# Nanobody variants against the LigA subunit domain of a LigAB dioxygenase

The target is the LigA subunit domain of an extradiol ring-cleavage dioxygenase from Pseudomonadota, and the binder is a nanobody of 121 residues. Enzymes of the LigAB type open aromatic rings.

Target sequence: MAVGAKRYQELVYLCDSAMREHYIARARAAEDPTDASISELSAAEIALIDCQDYDLFQKRLMQWGLSENELSVLRLQAIESGGGSLEEVVRFHEIRD
Starting binder sequence: QVQLVETGGGSVQAGDSLTLSCAASERLDSFDYLGWYRQVPGKEREPVAALRYSTGRTNYADSVEGRFTISRDNAKNTMYLRMSSLKPEDTAVYYCAAIRRLPSGRYYQYWGQGTQVTVSS

Predicted complex (target, then binder):
């Protein structure tokens, strides 16, 4: 289970990062559509494949008996340890506005 | 500087198969994602197939699922798009892509110049 928990946290971090970058790239391309901004959006769209692994592995862990509370703890730990500084997390939430 | 060269495009008839190749100037294992896009004139470029290098996981656009396969040959630094049961709707310019994820979460992306695929009724 400990190996599975680390793998889950890696997938949470990768998917969260991919979703954030996709949101930012979409906003940039909408405001300033250039070859560069459109290419950046295209790359971010490919990278969303990381969220497929996250979703499938989460479902497998629940089938093995992990509760939503246990998964929530792992997700928070992944954000804190792998997602960058507290400053970066705050900027991410503010960009949504 | 990474270079990607696409080959294998051409004109075929509906129902035919065609395999596109994309040769890279660097080892494929130096990239995090590999992919193929296509663009029909006057429309947005759309993703067709993606491969996560480290896991081998693939993902496809709904319109090509079950018909197209992305693959790679590491010894030749070449990725492929095998297309079967081709339809006129698959007519487009096809682009290969190699993508490196930065520590910041942003991407360096490299694109081929495109190869035309035309599918006649």
């Amino acid at each position: 289970m400990a190996v599975g928990a680390k793998r889950y946290q890696e997938l949470v971090y990768l998917c969260d990062s991919a979703m954030r970058e996709h949101y930012i790239a979409r906003a940039r391309a909408a405001e300033d559509p250039t070859d560069a901004s459109i290419s950046e959006l295209s790359a971010a769209e490919i990278a969303l494949i990381d969220c497929q692994d996250y979703d499938l592995f989460q479902k497998r862990l629940m089938q093995w008996g992990l509760s939503e509370n246990e998964l929530s703890v792992l997700r928070l730990q992944a954000i804190e340890s792998g997602g960058g500084s507290l400053e970066e997390v705050v900027r991410f939430h503010e960009i949504r506005d | 500087q990474v270079q990607l060269v696409e080959t294998g495009g051409g004109s075929v008839q509906a129902g035919d198969s065609l395999t596109l190749s994309c040769a890279a100037s660097e080892r494929l294992d130096s990239f995090d994602y590999l992919g193929w896009y296509r663009q029909v004139p006057g429309k947005e470029r759309e993703p067709v197939a993606a491969l996560r290098y480290s896991t081998g996981r693939t993902n496809y656009a709904d319109s090509v699922e079950g018909r197209f396969t992305i693959s790679r040959d590491n010894a030749k630094n070449t990725m492929y798009l095998r297309m079967s049961s081709l339809k006129p709707e698959d007519t487009a310019v096809y682009y290969c892509a190699a993508i490196r994820r930065l520590p910041s979460g942003r991407y360096y992306q490299y694109w081929g110049q495109g190869t035309q695929v035309t599918v006649s009724s």

The site lies on helices of the target. Its middle is largely nonpolar, with A43, A44, I46, A47 and I49. Around this lie acidic residues, among them E21, E40, D50 and D53, along with polar S17, S39, S42 and Q52 and one basic residue, R28. In the starting binder, CDR1 and CDR2 cover the stretch from I46 to D53, while CDR3 reaches across A43 and A44 towards S17, E21 and E40. Framework residues Y37 and W111 meet the target's S42.

Structures and binding effects on this page are computed predictions, not measurements. Each variant is made from the parent, the best design so far, and is compared with it. Numbering runs sequentially along each chain.

1. The first variant combines P103→S and Y107→M, both in CDR3 of the starting design. P103 only grazes the target's Y13, whereas the ring of Y107 lies against the target's E21, A43, A44 and A47. With these changes, the binder may well bind the target far less avidly, according to the prediction. The parent stays. The model of the new complex is too uncertain to read contacts from. Methionine has a different shape from tyrosine and may not fill the same space, but the two changes are not separated.

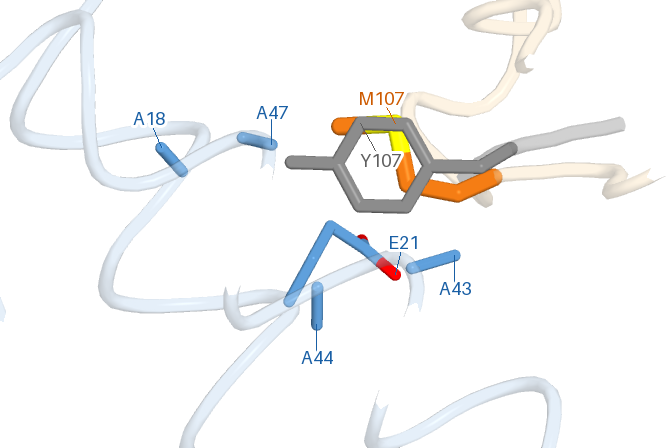
The Y107→M change in close-up, old side chain gray and new one orange, with the target's A18, E21, A43, A44 and A47 in blue. Each close-up shows one of several predicted models, with close polar atoms joined by dashes; only those that persist from model to model count as bonds in the text.

2. This variant carries a single CDR2 change, R52→I. R52 forms a salt bridge with the target's D50 and also rests against the target's I49. Assessed R52→I by computation; the binder falls far short of the parent, which is kept. No trustworthy new contacts can be described. The likely reason is charge: isoleucine can still offer a nonpolar surface to I49, but it cannot pair with acidic D50.

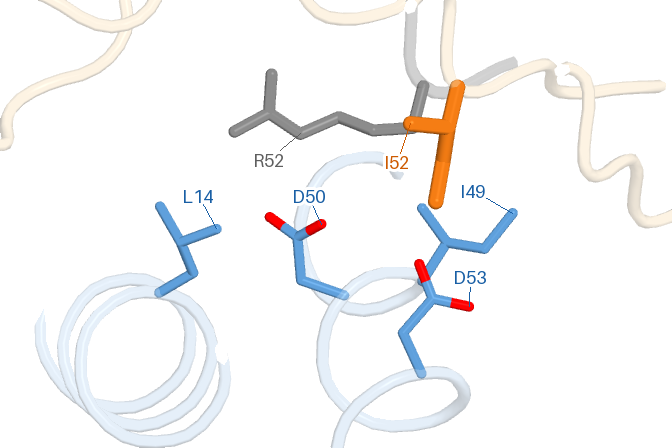
The R52→I change, shown with the target's L14, I49, D50 and D53.

3. Here T58→L in CDR2 is joined by R101→K in CDR3. T58 lightly touches the target's I49 and Q52, and R101 hydrogen-bonds to the target's S17. Binding-wise, the variant is predicted to be impaired, though not drastically, and the parent is unchanged. K101 keeps the bond to S17, and the backbone of L58 now bonds to Q52. Elsewhere, W111 gains contact with the target's S39 as Q109 loses it. These contacts do not explain the drop, and neither change can be singled out.

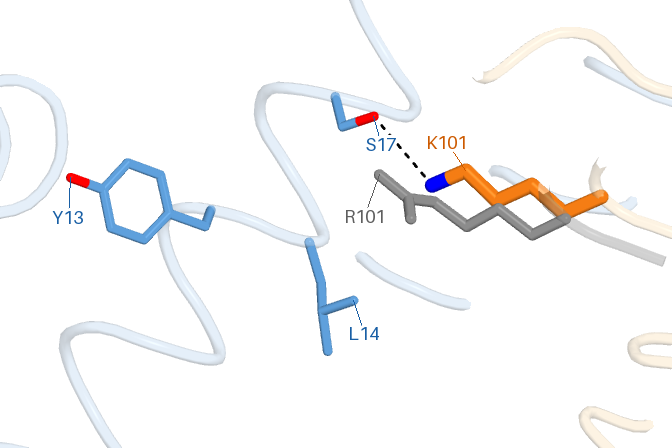
The R101→K change beside the target's Y13, L14 and S17.

4. The change is R106→K, in CDR3. R106 makes a salt bridge with the target's E40 but also sits close to the target's R28, which carries the same charge. With R106→K, the predicted association of this binder with the target seems to improve, and the variant becomes the new parent. K106 pairs with E21 instead of E40 and lies against it, still near R28. The swap keeps the positive charge and trades one acidic partner for another, which may suit the site slightly differently; the contacts do not say why it should be better.

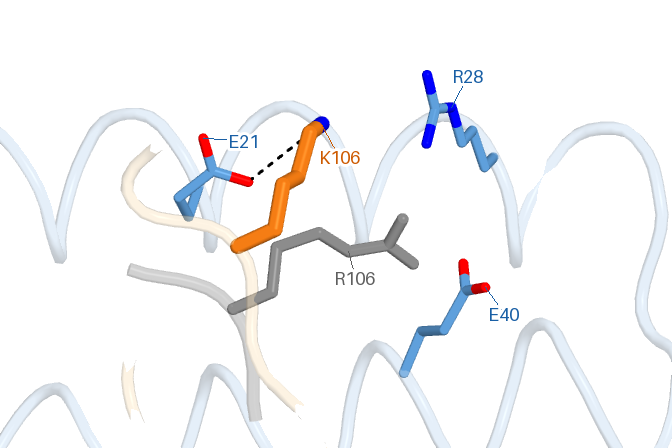
The R106→K change among the target's E21, R28 and E40.

5. The change is Y33→W, in CDR1. Y33 lies against the target's I46, A47, I49 and D50, and it hydrogen-bonds to D50. Predicted effect on affinity, Y33→W: strongly detrimental. The parent is retained. The new pose is not dependable, so the fate of these contacts is unknown. Tryptophan is also aromatic, but it is bulkier and lacks tyrosine's hydroxyl, so a poorer fit beside D50 is a reasonable inference.

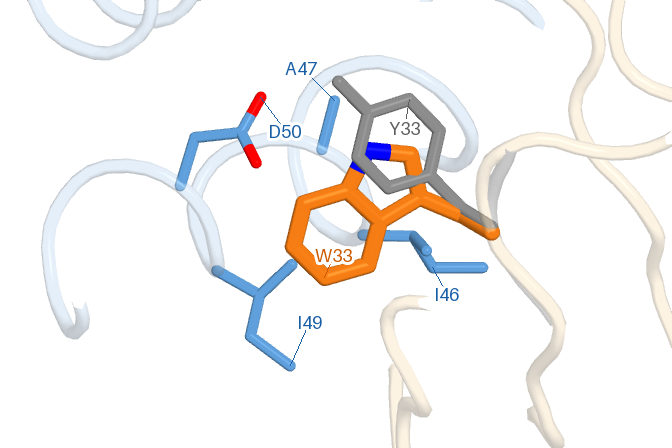
The Y33→W change, laid onto the earlier design's pose, with the target's I46, A47, I49 and D50.

6. Position 106 changes again, this time by K106→V. In the parent, K106 makes its salt bridge with the target's E21 and lies near the target's R28. With K106→V, the binder may well bind the target far less avidly, in the model's estimate, so K106 stays. The variant's contacts cannot be read with confidence. Valine is uncharged and short, and the loss of a positive charge beside acidic E21 probably matters.

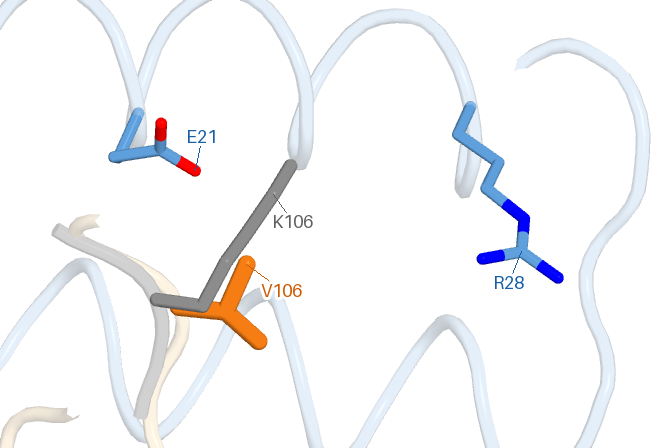
The K106→V change with the target's E21 and R28.

7. Four CDR3 changes come together: I99→S, R101→G, Y108→K and Q109→Y. I99 lies against the target's A43 and I46. R101 touches L14 and hydrogen-bonds to S17 on the target, Q109 rests on the target's S39 and A43, and Y108 has no steady contact. Assessed together, the four changes give a binder that is predicted to underperform the parent by a wide margin; none is carried forward. The new arrangement is unresolved. Serine offers less nonpolar surface than isoleucine and glycine has no side chain to replace arginine's, so lost contact is plausible, but blame cannot be divided.

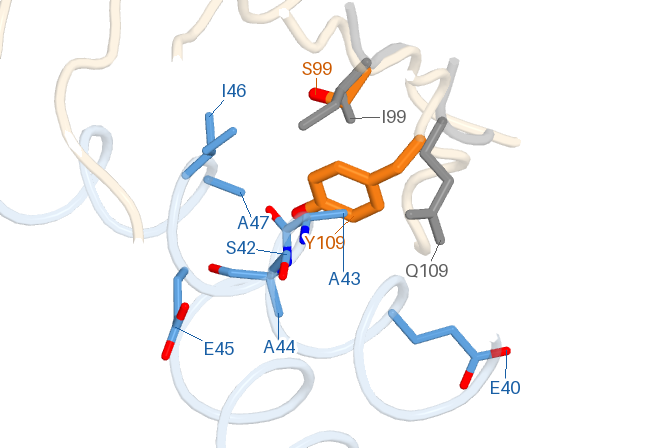
The I99→S and Q109→Y changes, laid onto the earlier design's pose, with the target's E40, S42, A43, A44, E45, I46 and A47.

8. This variant has N59→G in CDR2 plus A97→G, G105→I and Y107→H in CDR3. N59 touches the target's I49 and hydrogen-bonds to its Q52. Y107 covers E21, A43, A44 and A47 on the target, while A97 and G105 make only slight contact, with I46 and with S17 and E21 respectively. Binding-wise, the variant is predicted to be severely impaired, and the parent remains. Its pose gives no reliable contacts. Histidine is smaller than tyrosine and may cover less of the nonpolar patch, but any of the four changes could be responsible.

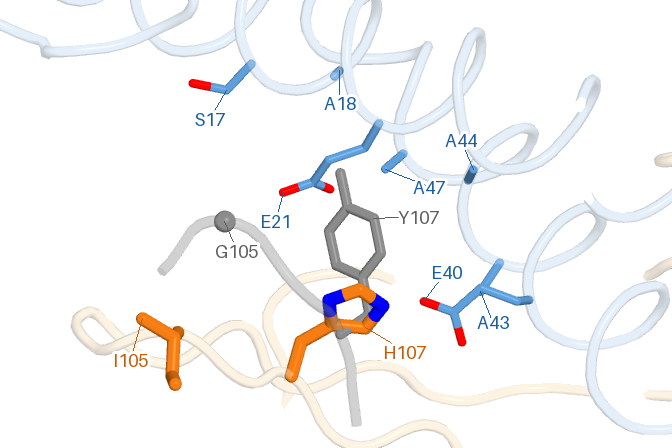
The Y107→H and G105→I changes near the target's S17, A18, E21, E40, A43, A44 and A47.

9. The change is S104→Y, in CDR3. S104 has no steady contact with the target. With S104→Y, the predicted association of this binder with the target seems to deteriorate sharply, and S104 is kept. Y104 does find new partners, the target's V89 and F92, and the binder's P47 gains contact with the target's E45. In exchange, R101 loses its hydrogen bond to S17 and K106 moves away from R28. The bulky ring may disturb the rest of CDR3, at a cost its own nonpolar contacts do not repay.

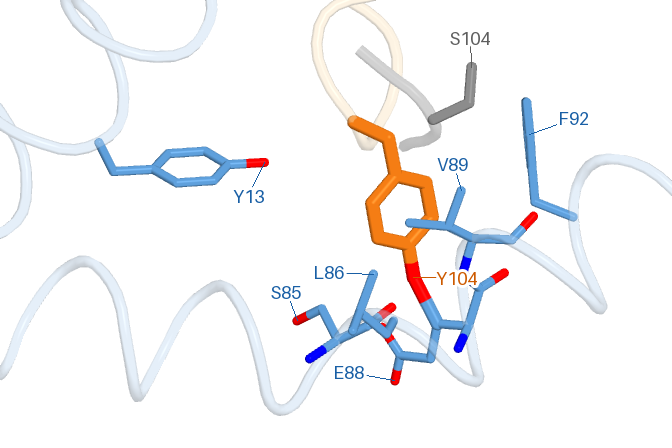
The S104→Y change with the target's Y13, S85, L86, E88, V89 and F92.

10. The changes are T55→S in CDR2 and S104→Y, K106→R and Q109→Y in CDR3. T55 hydrogen-bonds to the target's D53, K106 pairs with the target's E21, Q109 rests on the target's S39 and A43, and S104 has no steady contact. Predicted effect on affinity of the four together: strongly detrimental. The parent stands. The pose is too doubtful to show what replaces the old contacts. S104→Y is just as harmful alone, so its bulk is a likely contributor, though the others are not cleared.

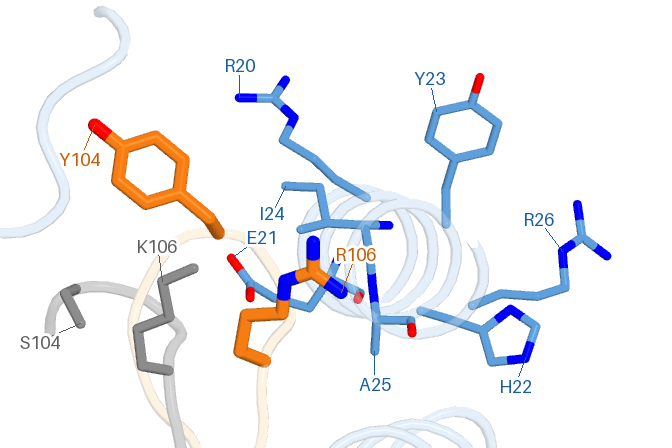
The S104→Y and K106→R changes, laid onto the earlier design's pose, with the target's R20, E21, H22, Y23, I24, A25 and R26.

11. Two CDR2 changes are made, R57→S and N59→D. R57 forms a salt bridge with the target's D53 and also touches I49 and Q52. N59 lies against the target's I49 and hydrogen-bonds to Q52. With R57→S and N59→D, the binder may well bind the target more avidly, so the prediction says, and both changes enter the new parent. S57 keeps a hydrogen bond to D53, and D59 still touches I49 and Q52. The backbone of T58 now bonds to Q52, and R45 reaches the target's I38. Small polar S57 evidently can still serve D53, but the contacts do not fully explain the gain or divide it between the two.

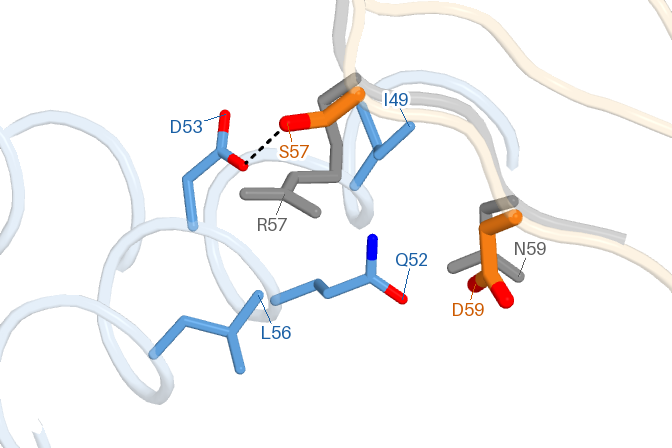
The R57→S and N59→D changes with the target's I49, Q52, D53 and L56.

12. The change is K106→R, now by itself. K106 pairs with the target's E21 and lies near the target's R28. Assessed K106→R; the binder is predicted to perform like the parent, which therefore stays as it is, with K106. R106 keeps the contact with E21 and forms salt bridges with both E21 and E40, while remaining near R28. Both side chains are long and positively charged, which probably accounts for the near tie.

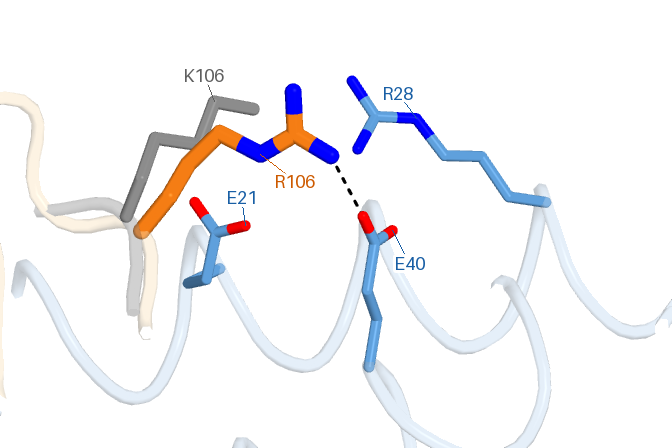
The K106→R change among the target's E21, R28 and E40.

13. The changes are T55→S in CDR2 and R100→N, K106→R and Q109→A in CDR3. T55 hydrogen-bonds to the target's D53, K106 pairs with E21, Q109 rests on S39 and A43, and R100 has no steady contact. Binding-wise, the variant is predicted to be improved, and all four changes pass into the new parent. S55 keeps the bond to D53, R106 pairs with E40, and A109 makes only slight contact. N100 still has no steady partner. Y107 additionally reaches A18, W111 hydrogen-bonds to S39, and R45 lets go of I38. K106→R alone makes little difference, so the gain probably lies in the other changes or the combination.

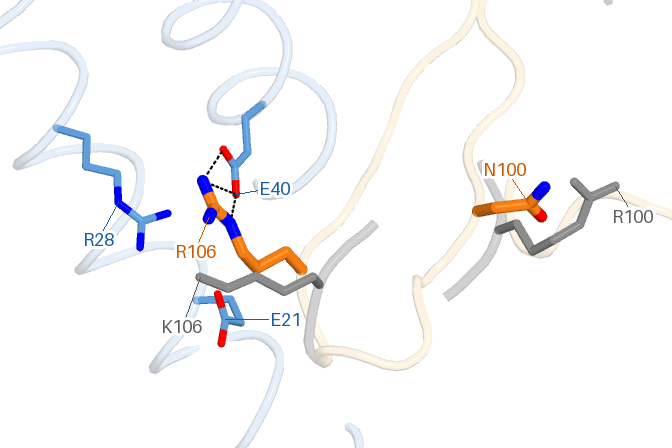
The K106→R and R100→N changes with the target's E21, R28 and E40.

14. T58→I in CDR2 is paired with R106→Y in CDR3. The backbone of T58 bonds to the target's Q52, and R106 makes a salt bridge with the target's E40 near R28. With both changes, the predicted association of this binder with the target seems to deteriorate, clearly but not drastically, and the parent is kept. I58 retains the backbone bond. Y106 merely brushes E21 and R28, while Y107 gains a hydrogen bond to the backbone of A18. Losing the positive charge at 106 is the likelier cause, though T58→I is not tested alone.

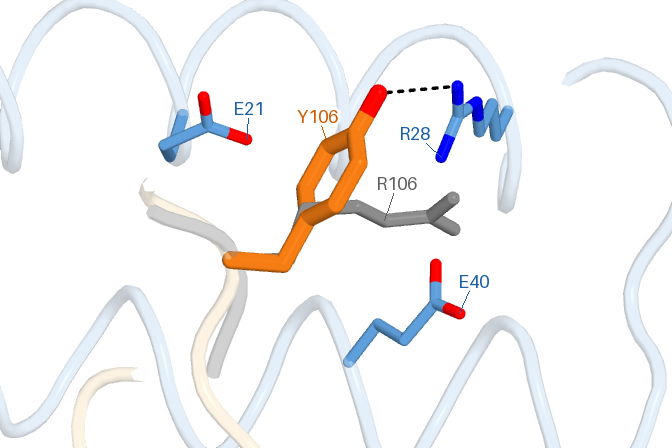
The R106→Y change with the target's E21, R28 and E40.

15. L34→P in CDR1 comes with Y107→R in CDR3. L34 makes only slight contact with the target's I46, whereas Y107 covers A18, E21, A43, A44 and A47. Predicted effect on affinity of the pair: strongly detrimental. The parent does not change. The whole binder shifts: R107 has just a weak hold on E40 and A43, P34 has no steady contact, and Y37 and A50 lose their places at S42 and I46. New contacts from R52 to Q52 and from Y53 to L14 and D50 do not make up for this. A charged side chain probably suits the alanine-rich patch poorly, but proline may also contribute.

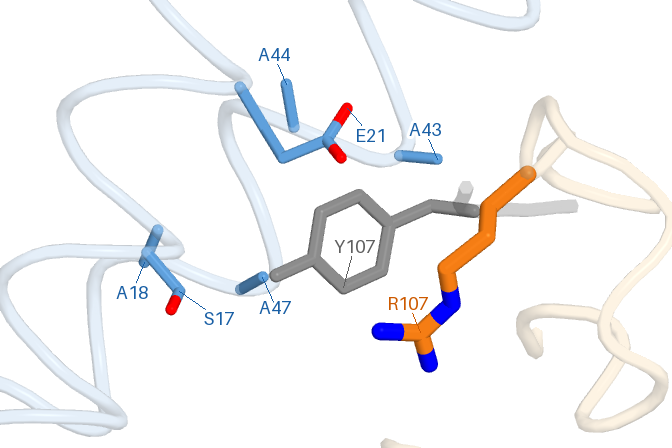
The Y107→R change with the target's S17, A18, E21, A43, A44 and A47.

16. The changes are S55→H in CDR2 and Y107→W in CDR3. S55 hydrogen-bonds to the target's D53, and Y107 lies over the target's A18, E21, A43, A44 and A47. With these changes, the binder may well bind the target far less avidly, as modelled, and neither is kept. No new contacts can be stated with confidence. Both replacements are larger than the residues they displace, so crowding is possible at either position or at both.

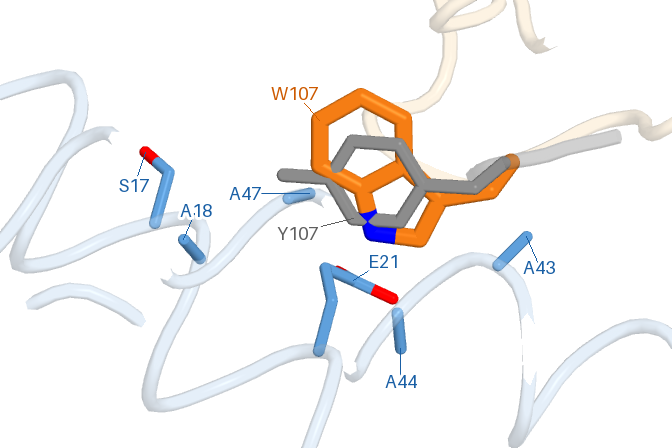
The Y107→W change with the target's S17, A18, E21, A43, A44 and A47.

17. Two CDR3 changes, I99→L and Y107→R, are made together. I99 lies against the target's A43 and I46, next to the patch of A18, E21, A43, A44 and A47 that Y107 covers. Assessed as a pair, they leave the binder far behind the parent in the prediction, and the parent stays. The pose is again unreliable. I99→L is a mild change, equally nonpolar, so the charge brought in at 107 is the likelier problem, although the pair does not prove it.

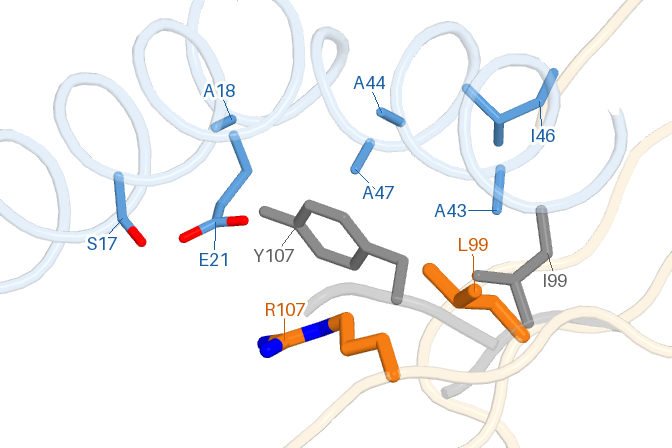
The Y107→R and I99→L changes, laid onto the earlier design's pose, with the target's S17, A18, E21, A43, A44, I46 and A47.

The best design overall is the variant of paragraph 13, predicted to bind far better than the starting binder. It differs from the start by T55→S, R57→S, N59→D, R100→N and Q109→A; position 106 has returned to arginine.

Final binder sequence: QVQLVETGGGSVQAGDSLTLSCAASERLDSFDYLGWYRQVPGKEREPVAALRYSSGSTDYADSVEGRFTISRDNAKNTMYLRMSSLKPEDTAVYYCAAINRLPSGRYYAYWGQGTQVTVSS

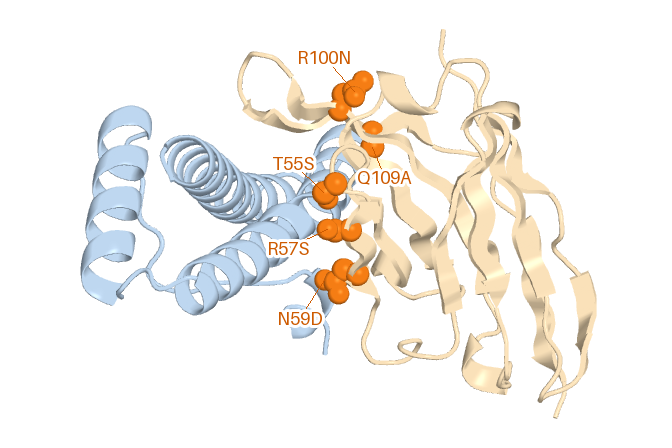
The whole final complex, target pale blue and binder pale orange, with the side chains that differ from the start as orange spheres.

**What this target wants from a binder**

The predictions favor a binder that covers the nonpolar middle of the site and meets its acidic rim with positive or polar groups. Y33 and R52 have the clearest support, since Y33→W and R52→I each do great harm alone. Position 33 favors a tyrosine against I46, A47, I49 and D50, and position 52 favors a positive charge facing D50. Position 106 also favors a long, positive side chain, with E21 or E40 as partner: lysine and arginine come out nearly level, valine is far worse, and tyrosine is worse in a pair.

Y107 looks like the center of the CDR3 contact, over A43, A44 and A47. Methionine, histidine, arginine and tryptophan all appear in much weaker variants, but always with other changes, so the case for tyrosine is strong without being isolated. I99 and R101 are best left alone for now, as their replacements are also tested only in groups.

In CDR2, small polar or acidic side chains at 55, 57 and 59 are compatible with the best predictions, with serines at 55 and 57 bonding to D53. A salt bridge from position 57 is not essential. At 58, leucine and isoleucine appear only in weaker pairs, so threonine is the safer choice.

The main thing to avoid is bulk at 104, where tyrosine is harmful even alone despite gaining contacts. Tyrosine at 109 appears only in failing groups, while alanine there belongs to the best design. More contact, then, does not by itself mean a better predicted binder.